Engineer: The target is an EscG/YscG/SsaH family type III secretion system needle protein co-chaperone.

Target sequence: MNLLDFSMRQLIIESGLAAVNNGLYIQAEAIRHVLPYLTENESACNIIDATILIGMNNLYLAEEKLQSDKSPEAELLKQFIEYITISNN

Starting nanobody, numbered sequentially along the chain: EVQLVESGGGLVQAGGSLRLSCAASGFTGFGLYTGWYRQAPGKQRVVVASINHNGRTYYPDSVKGRFTISRDNAKNTVYLQMNSLKPEDTAVYYCAKSVFEYDEIKTHWGQGTQVTVSS

This is the structural model for those sequences.
């Protein structure tokens, strides 16, 4: 059961993304660990988690989070990871 | 009301350039990804550029080096700079934004803008 209303859950998740954008990786990591309590949608959880991980340049773990997700959004992220990997070599 | 409004399409000769704009309004969720897609007559809609929340970008090989996506967060607007245009780039170009709202990731689409590359 999620006791927070949706707007509060959104704010917490958005704070994780903002933390990554500002180099606050300890704070972003803490938010990653509470993501399963902020959404019951497993695909949304994994997509958000992978987005944070990409921003932290943890591309391997981001791809792992997306392995079994065939949604259009997850497939775009997988292509995104591949592009970053190739471009940065 | 959620809206994505594309602009900047038109007719251009091969080798020319166009800049598309996508203005977003009415969103209550937060955006994870914004992208440009295109659909040629009789073909499926395919991605040609995307940008995530962190500013990282993606391009398929067919447009890599010719197209550049960029973002102005203050204006809630995303741009597609298209250079060295080819007749094969002729399509309706759609802006799409993927947001977390109502406990799901949902993609919203604009109405599209026509790009026609002649010769």
């Amino acid at each position: 059961m999620n006791l927070l209303d949706f707007s509060m859950r959104q704010l917490i998740i958005e704070s994780g993304l903002a933390a990554v954008n500002n180099g606050l990786y300890i704070q972003a990591e803490a938010i990653r660990h509470v993501l399963p309590y902020l959404t019951e949608n497993e695909s949304a959880c994994n997509i958000i988690d992978a987005t944070i991980l990409i921003g932290m340049n943890n591309l391997y773990l981001a791809e792992e989070k997306l392995q079994s997700d065939k949604s259009p959004e997850a497939e775009l992220l997988k292509q995104f990871i591949e592009y970053i990997t190739i471009s940065n070599n | 009301e959620v809206q994505l409004v594309e602009s900047g399409g038109g007719l251009v000769q091969a080798g020319g350039s166009l800049r598309l704009s996508c203005a977003a309004s009415g969103f209550t969720g937060f955006g994870l990804y914004t992208g440009w897609y295109r659909q040629a007559p009789g073909k499926q809609r395919v991605v040609v550029a995307s940008i995530n929340h962190n500013g990282r970008t993606y391009y398929p090989d067919s447009v890599k080096g010719r197209f550049t996506i960029s973002r102005d967060n203050a204006k809630n607007t995303v741009y597609l700079q298209m250079n060295s245009l080819k007749p094969e780039d002729t399509a309706v170009y759609y802006c799409a934004k993927s947001v977390f709202e109502y406990d799901e990731i949902k993609t919203h689409w604009g109405q599209g803008t026509q790009v026609t590359v002649s010769s």

All structures and binding changes here are computed predictions, with nothing measured in the lab.

The first mutant is F30->V, in the nanobody's CDR1. How does it fare?

Analyst: It gives a predicted gain and becomes the running best. F30 lies against the target's Q10, I13, E14 and L17, along one helix. Valine keeps all but L17. Elsewhere, the binder's S50 reaches target F80, while its I105 loses target I48. A smaller hydrophobic side chain may let the nanobody settle differently, though the contacts don't clearly explain the gain.

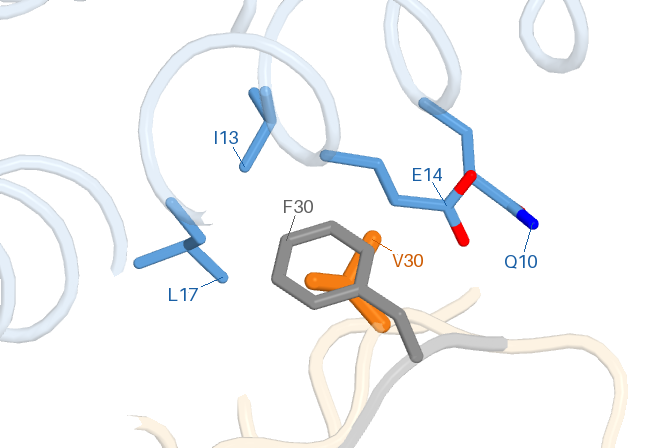
F30->V, with the old side chain in gray, the new one in orange, and target Q10, I13, E14 and L17 in blue. The close-ups each come from a single predicted structure, whose polar contacts are dashed; the text counts only contacts that most of the models share.

Engineer: What about Y102->F, in CDR3?

Analyst: Predicted binding is about the same, so Y102 stays. Either ring only grazes target F6, which suggests the hydroxyl has little to do at the interface.

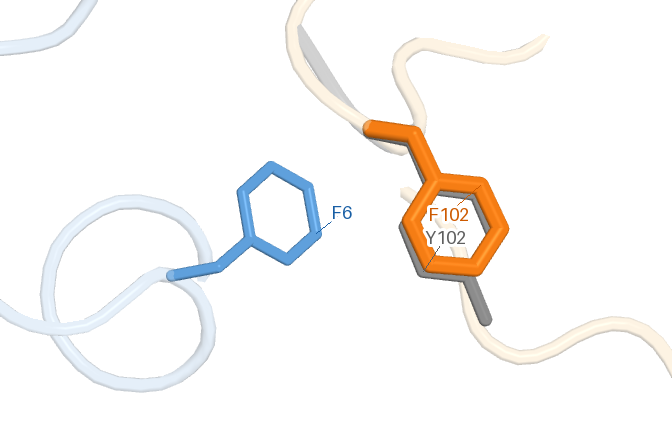
Y102->F beside target F6.

Engineer: What does R56->L do in CDR2?

Analyst: The calculation favors it, and it is carried forward. Arginine touches target I84, whereas leucine rests against target I54 and F80. These are all nonpolar, so an uncharged, hydrophobic side chain plausibly suits the patch better. The binder's Y33 also trades a hydrogen bond to target T51 for one to the backbone of target E73, which may contribute.

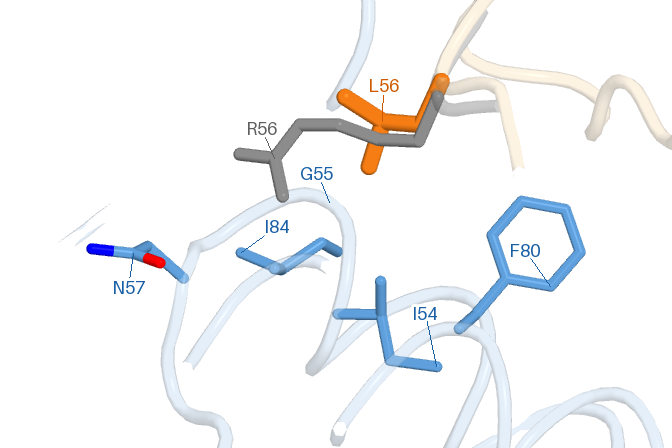
R56->L with target I54, N57, F80 and I84.

Engineer: And D103->L, in CDR3?

Analyst: That is a predicted loss, and D103 stays. Aspartate forms a salt bridge with target R9 and hydrogen bonds with the target loop at T39, E40 and N41. Leucine gives those up and lies against target F6, R9 and Q10, with a backbone hydrogen bond to Q10. The binder's T28 and V30 lose their hold on that glutamine too. Nonpolar contact apparently cannot replace the carboxylate's polar network.

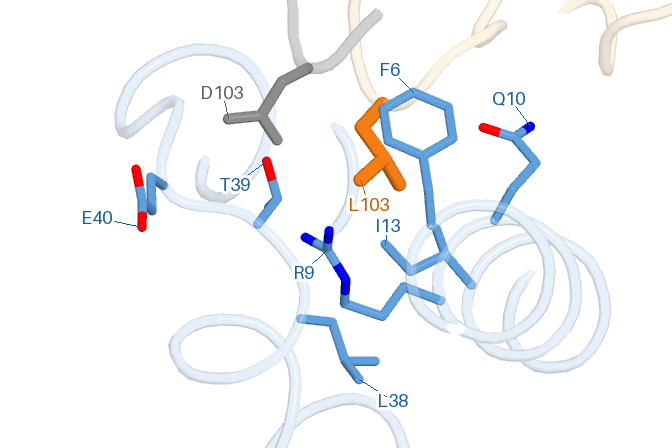
D103->L with target F6, R9, Q10, T39 and E40.

Engineer: How does Y102->D compare with the running best?

Analyst: They come out about level, so the edit is dropped. Aspartate, like tyrosine, only brushes target F6. With so little contact, the position seems indifferent even to swapping a ring for a charge.

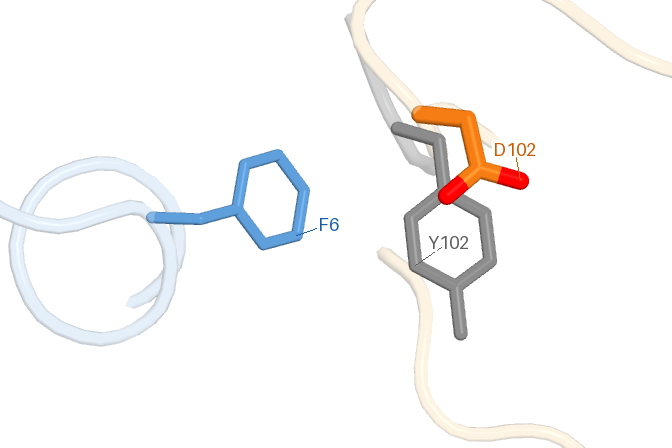
Y102->D beside target F6.

Engineer: What happens with H53->F, in CDR2?

Analyst: Predicted binding is stronger, and the running best now carries F30->V/H53->F/R56->L. Histidine touches target L17 and hydrogen-bonds to target N21. Phenylalanine loses that bonding but spreads across the target's L17, V20, N21 and T51. Next door, the binder's N54 moves its hydrogen bond from target N21 to the backbone of target G55. The larger, more hydrophobic ring probably covers this partly nonpolar surface better.

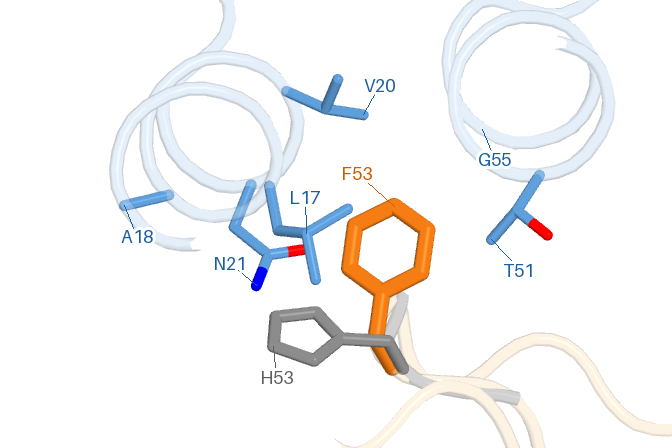
H53->F with target L17, V20, N21 and T51.

Engineer: What comes of G29->Y, in CDR1?

Analyst: There is no appreciable predicted change, and glycine stays. G29 makes only glancing contact with target Q10 and E14. Tyrosine reaches target F6, and the binder's Y102 closes in on it as well, but covering that ring further seems to add little.

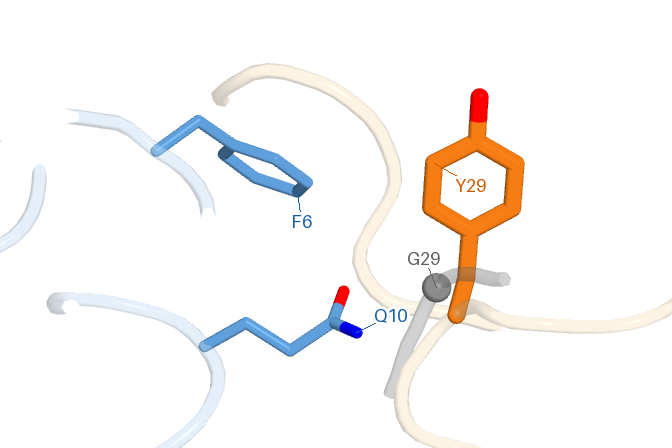
G29->Y with target F6 and Q10.

Engineer: And L56->I, in CDR2?

Analyst: The calculation rates the two about equally, so leucine remains. In the current running best, L56 contacts target I54. Isoleucine keeps that and adds target F80 and I84. Hydrophobic character may matter more here than the exact branching.

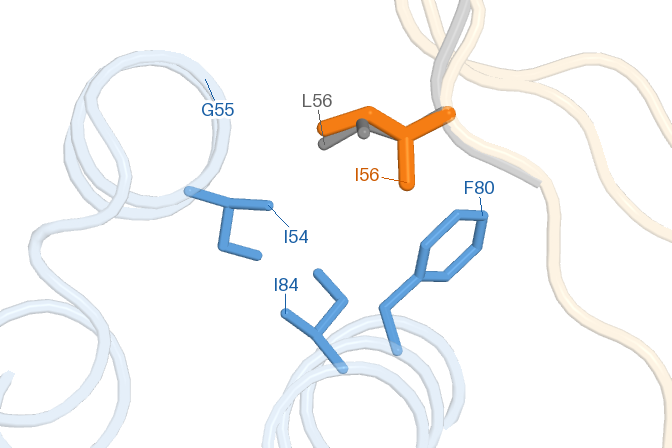
L56->I with target I54, F80 and I84.

Engineer: How does I105->R fare in CDR3?

Analyst: It brings a large predicted loss and is discarded. Isoleucine sits against the target's A44, I47, I48 and E73. Arginine gains a salt bridge with E73 but loses I48. Other contacts go too: binder L56 with target I54, binder F100 with target F6, and the backbone hydrogen bond from binder D103 to target N41. A long, charged side chain probably fits this mostly nonpolar patch badly enough to outweigh the salt bridge.

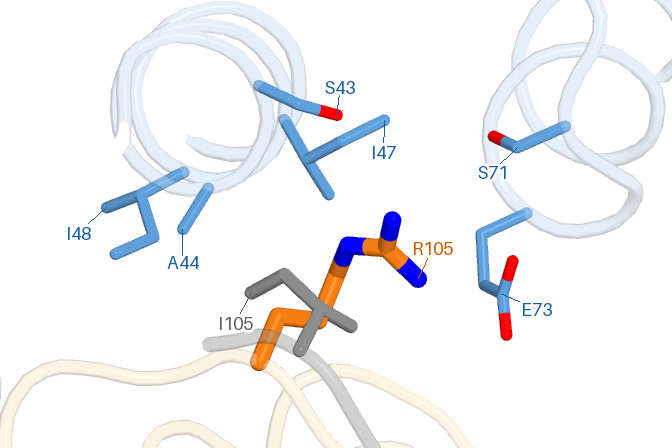
I105->R with target A44, I47, I48 and E73.

Engineer: What about N52->H, in CDR2?

Analyst: Predicted binding hardly moves, and N52 is retained. Asparagine leans on target F80. Histidine keeps that, adds target T51 and I54, and hydrogen-bonds to the T51 backbone. However, the binder's L56 loses target I54, so the edit may partly hand a contact from one residue to another.

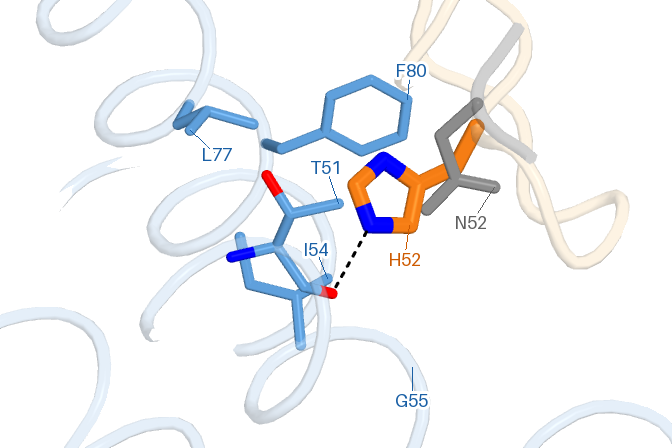
N52->H with target T51, I54 and F80.

Engineer: L56->R restores the starting residue. What does that do?

Analyst: It is disfavored by the calculation, so L56 stays. Arginine leaves target I54, touching target I84 and hydrogen-bonding to target N57 instead. The binder's N54 also loses its bond to the backbone of target G55. This agrees with the earlier comparison: the position appears to prefer a hydrophobic side chain, even when a polar partner is within reach.

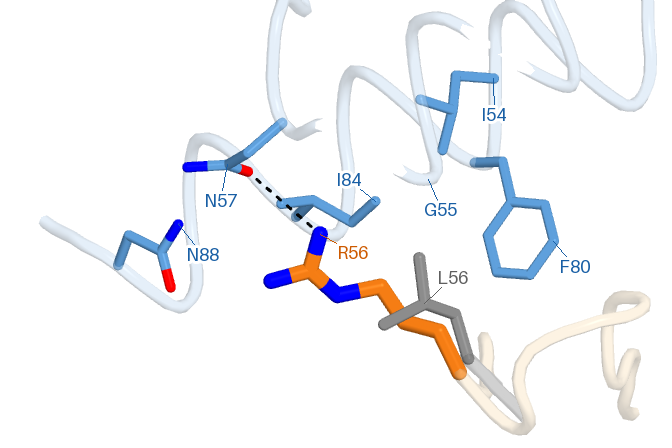
L56->R with target I54, G55, N57 and I84.

Engineer: What is the result of F100->W, in CDR3?

Analyst: It is roughly neutral in the prediction, and phenylalanine stays. F100 nestles among the target's F6, I13, T39, A44 and I48. Tryptophan loses A44, keeps the others and adds target R9 and Q10. The site seems to accept a larger aromatic ring without rewarding it.

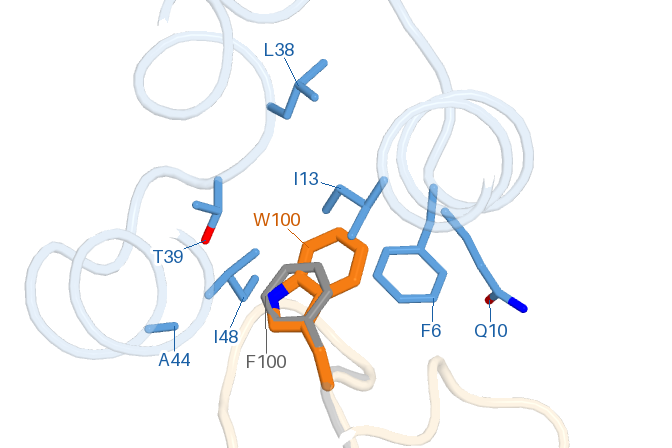
F100->W with target F6, Q10, I13, T39, A44 and I48.

Engineer: And Y33->V, in CDR1?

Analyst: Predicted binding is weaker, so tyrosine remains. Y33 lies against target E73, L76 and L77 and hydrogen-bonds to the E73 backbone. Valine keeps L76 and picks up target F80, but loses E73 and L77. The bond from binder N54 to target G55 also disappears. Either the shorter reach or the missing hydroxyl could be responsible.

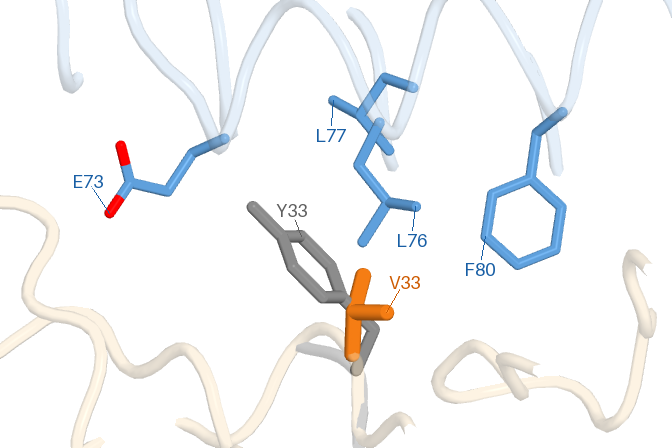
Y33->V with target E73, L76, L77 and F80.

Engineer: How does G29->H do, in the same loop?

Analyst: The prediction is essentially unchanged, and the edit is not kept. Histidine contacts target F6 and Q10, where glycine only skims the surface. The backbones of binder V30 and F100 gain hydrogen bonds to target Q10, while binder T28 loses its own. As with tyrosine, extra contact here brings no evident benefit.

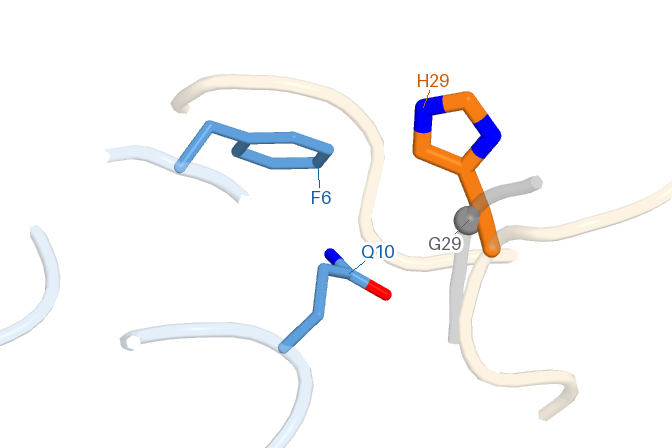
G29->H with target F6 and Q10.

Engineer: What about Y58->F, in CDR2?

Analyst: The calculation has no clear preference, so Y58 stays. Both rings rest on the target's Q79, F80 and Y83, which suggests the ring matters more than its hydroxyl.

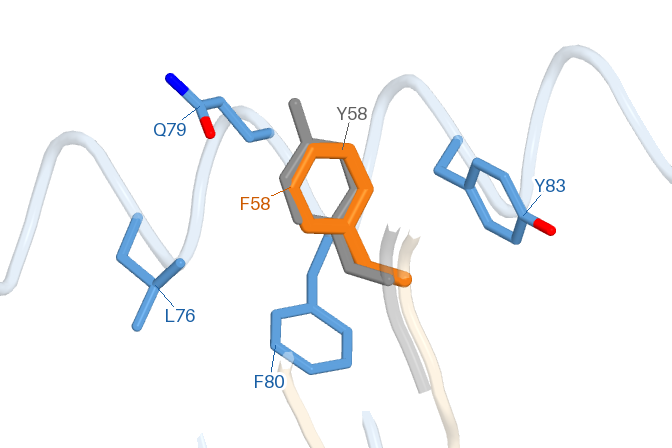
Y58->F with target L76, Q79, F80 and Y83.

Engineer: What does S98->T do in CDR3?

Analyst: It yields a predicted gain and joins the running best. Serine scarcely reaches target E73, while threonine, with its extra methyl group, sits against it. The binder's N54 and the backbone of its F53 regain hydrogen bonds to target N21, although contacts from binder N54 to target G55, L56 to target I54 and I105 to target I48 are lost. The gain could come from the closer local fit or from this wider adjustment.

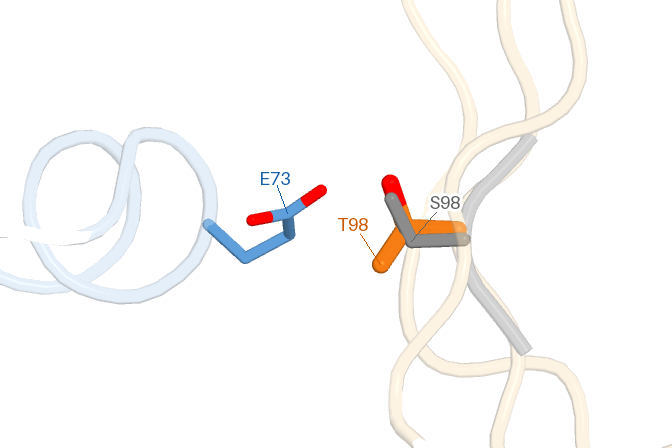
S98->T beside target E73.

Engineer: And Y33->L, in CDR1?

Analyst: The result is a predicted loss, and Y33 is kept. Leucine preserves tyrosine's contacts with target L76 and L77 and adds target F80, but its side chain cannot hydrogen-bond to the backbone of target E73. Valine lacks that bond too, making it a likely cause of both losses, though neither mutant separates the hydroxyl from the ring.

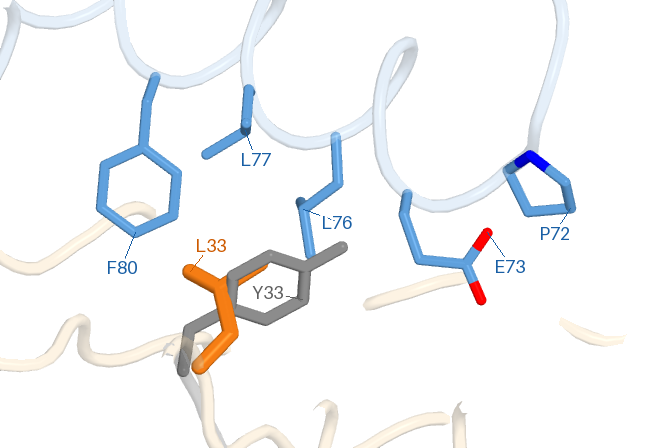
Y33->L with target E73, L76, L77 and F80.

Engineer: Which design is best overall?

Analyst: The one carrying F30->V/H53->F/R56->L/S98->T. Its predicted binding is far stronger than the starting nanobody's, and its interface is modelled with confidence.

Its sequence is: EVQLVESGGGLVQAGGSLRLSCAASGFTGVGLYTGWYRQAPGKQRVVVASINFNGLTYYPDSVKGRFTISRDNAKNTVYLQMNSLKPEDTAVYYCAKTVFEYDEIKTHWGQGTQVTVSS

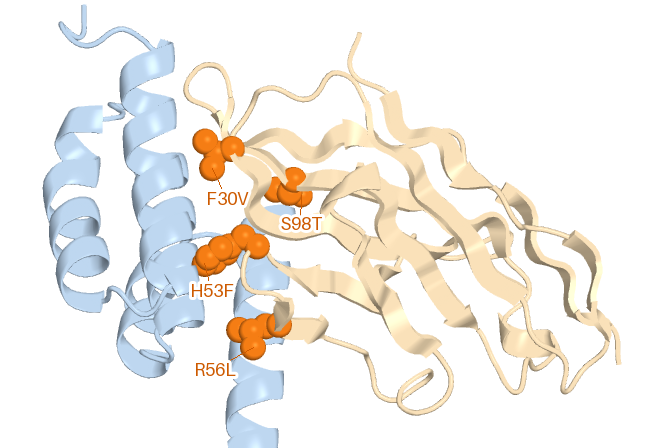
The whole final complex, with the target in pale blue, the binder in pale orange and the side chains that differ from the start as orange spheres.

Engineer: What does this target want from a binder?

Analyst: The predictions favor hydrophobic coverage of its helices together with specific polar anchors. In CDR3, that means an aromatic ring at 100 against target F6, I13 and I48, isoleucine at 105 by target A44 and I47, and aspartate at 103 for target R9 and the loop around T39. Threonine is preferred to serine at 98, beside target E73.

In CDR1, they favor valine over phenylalanine at 30, and tyrosine at 33 to cover target L76 and L77 while bonding to the E73 backbone. In CDR2, they favor phenylalanine at 53 on target L17 and V20, and accept tyrosine or phenylalanine at 58 on target F80 and Y83. Leucine or isoleucine suits 56, although L56 makes no close contact in the final model.

The calculation argues against arginine at binder positions 56 and especially 105, and against replacing Y33 or D103 with aliphatic side chains. The edits tried at 29, 52 and 102 make little predicted difference, even when they add contacts, so matching a side chain's chemistry to its patch appears to matter more than simply touching more of the target.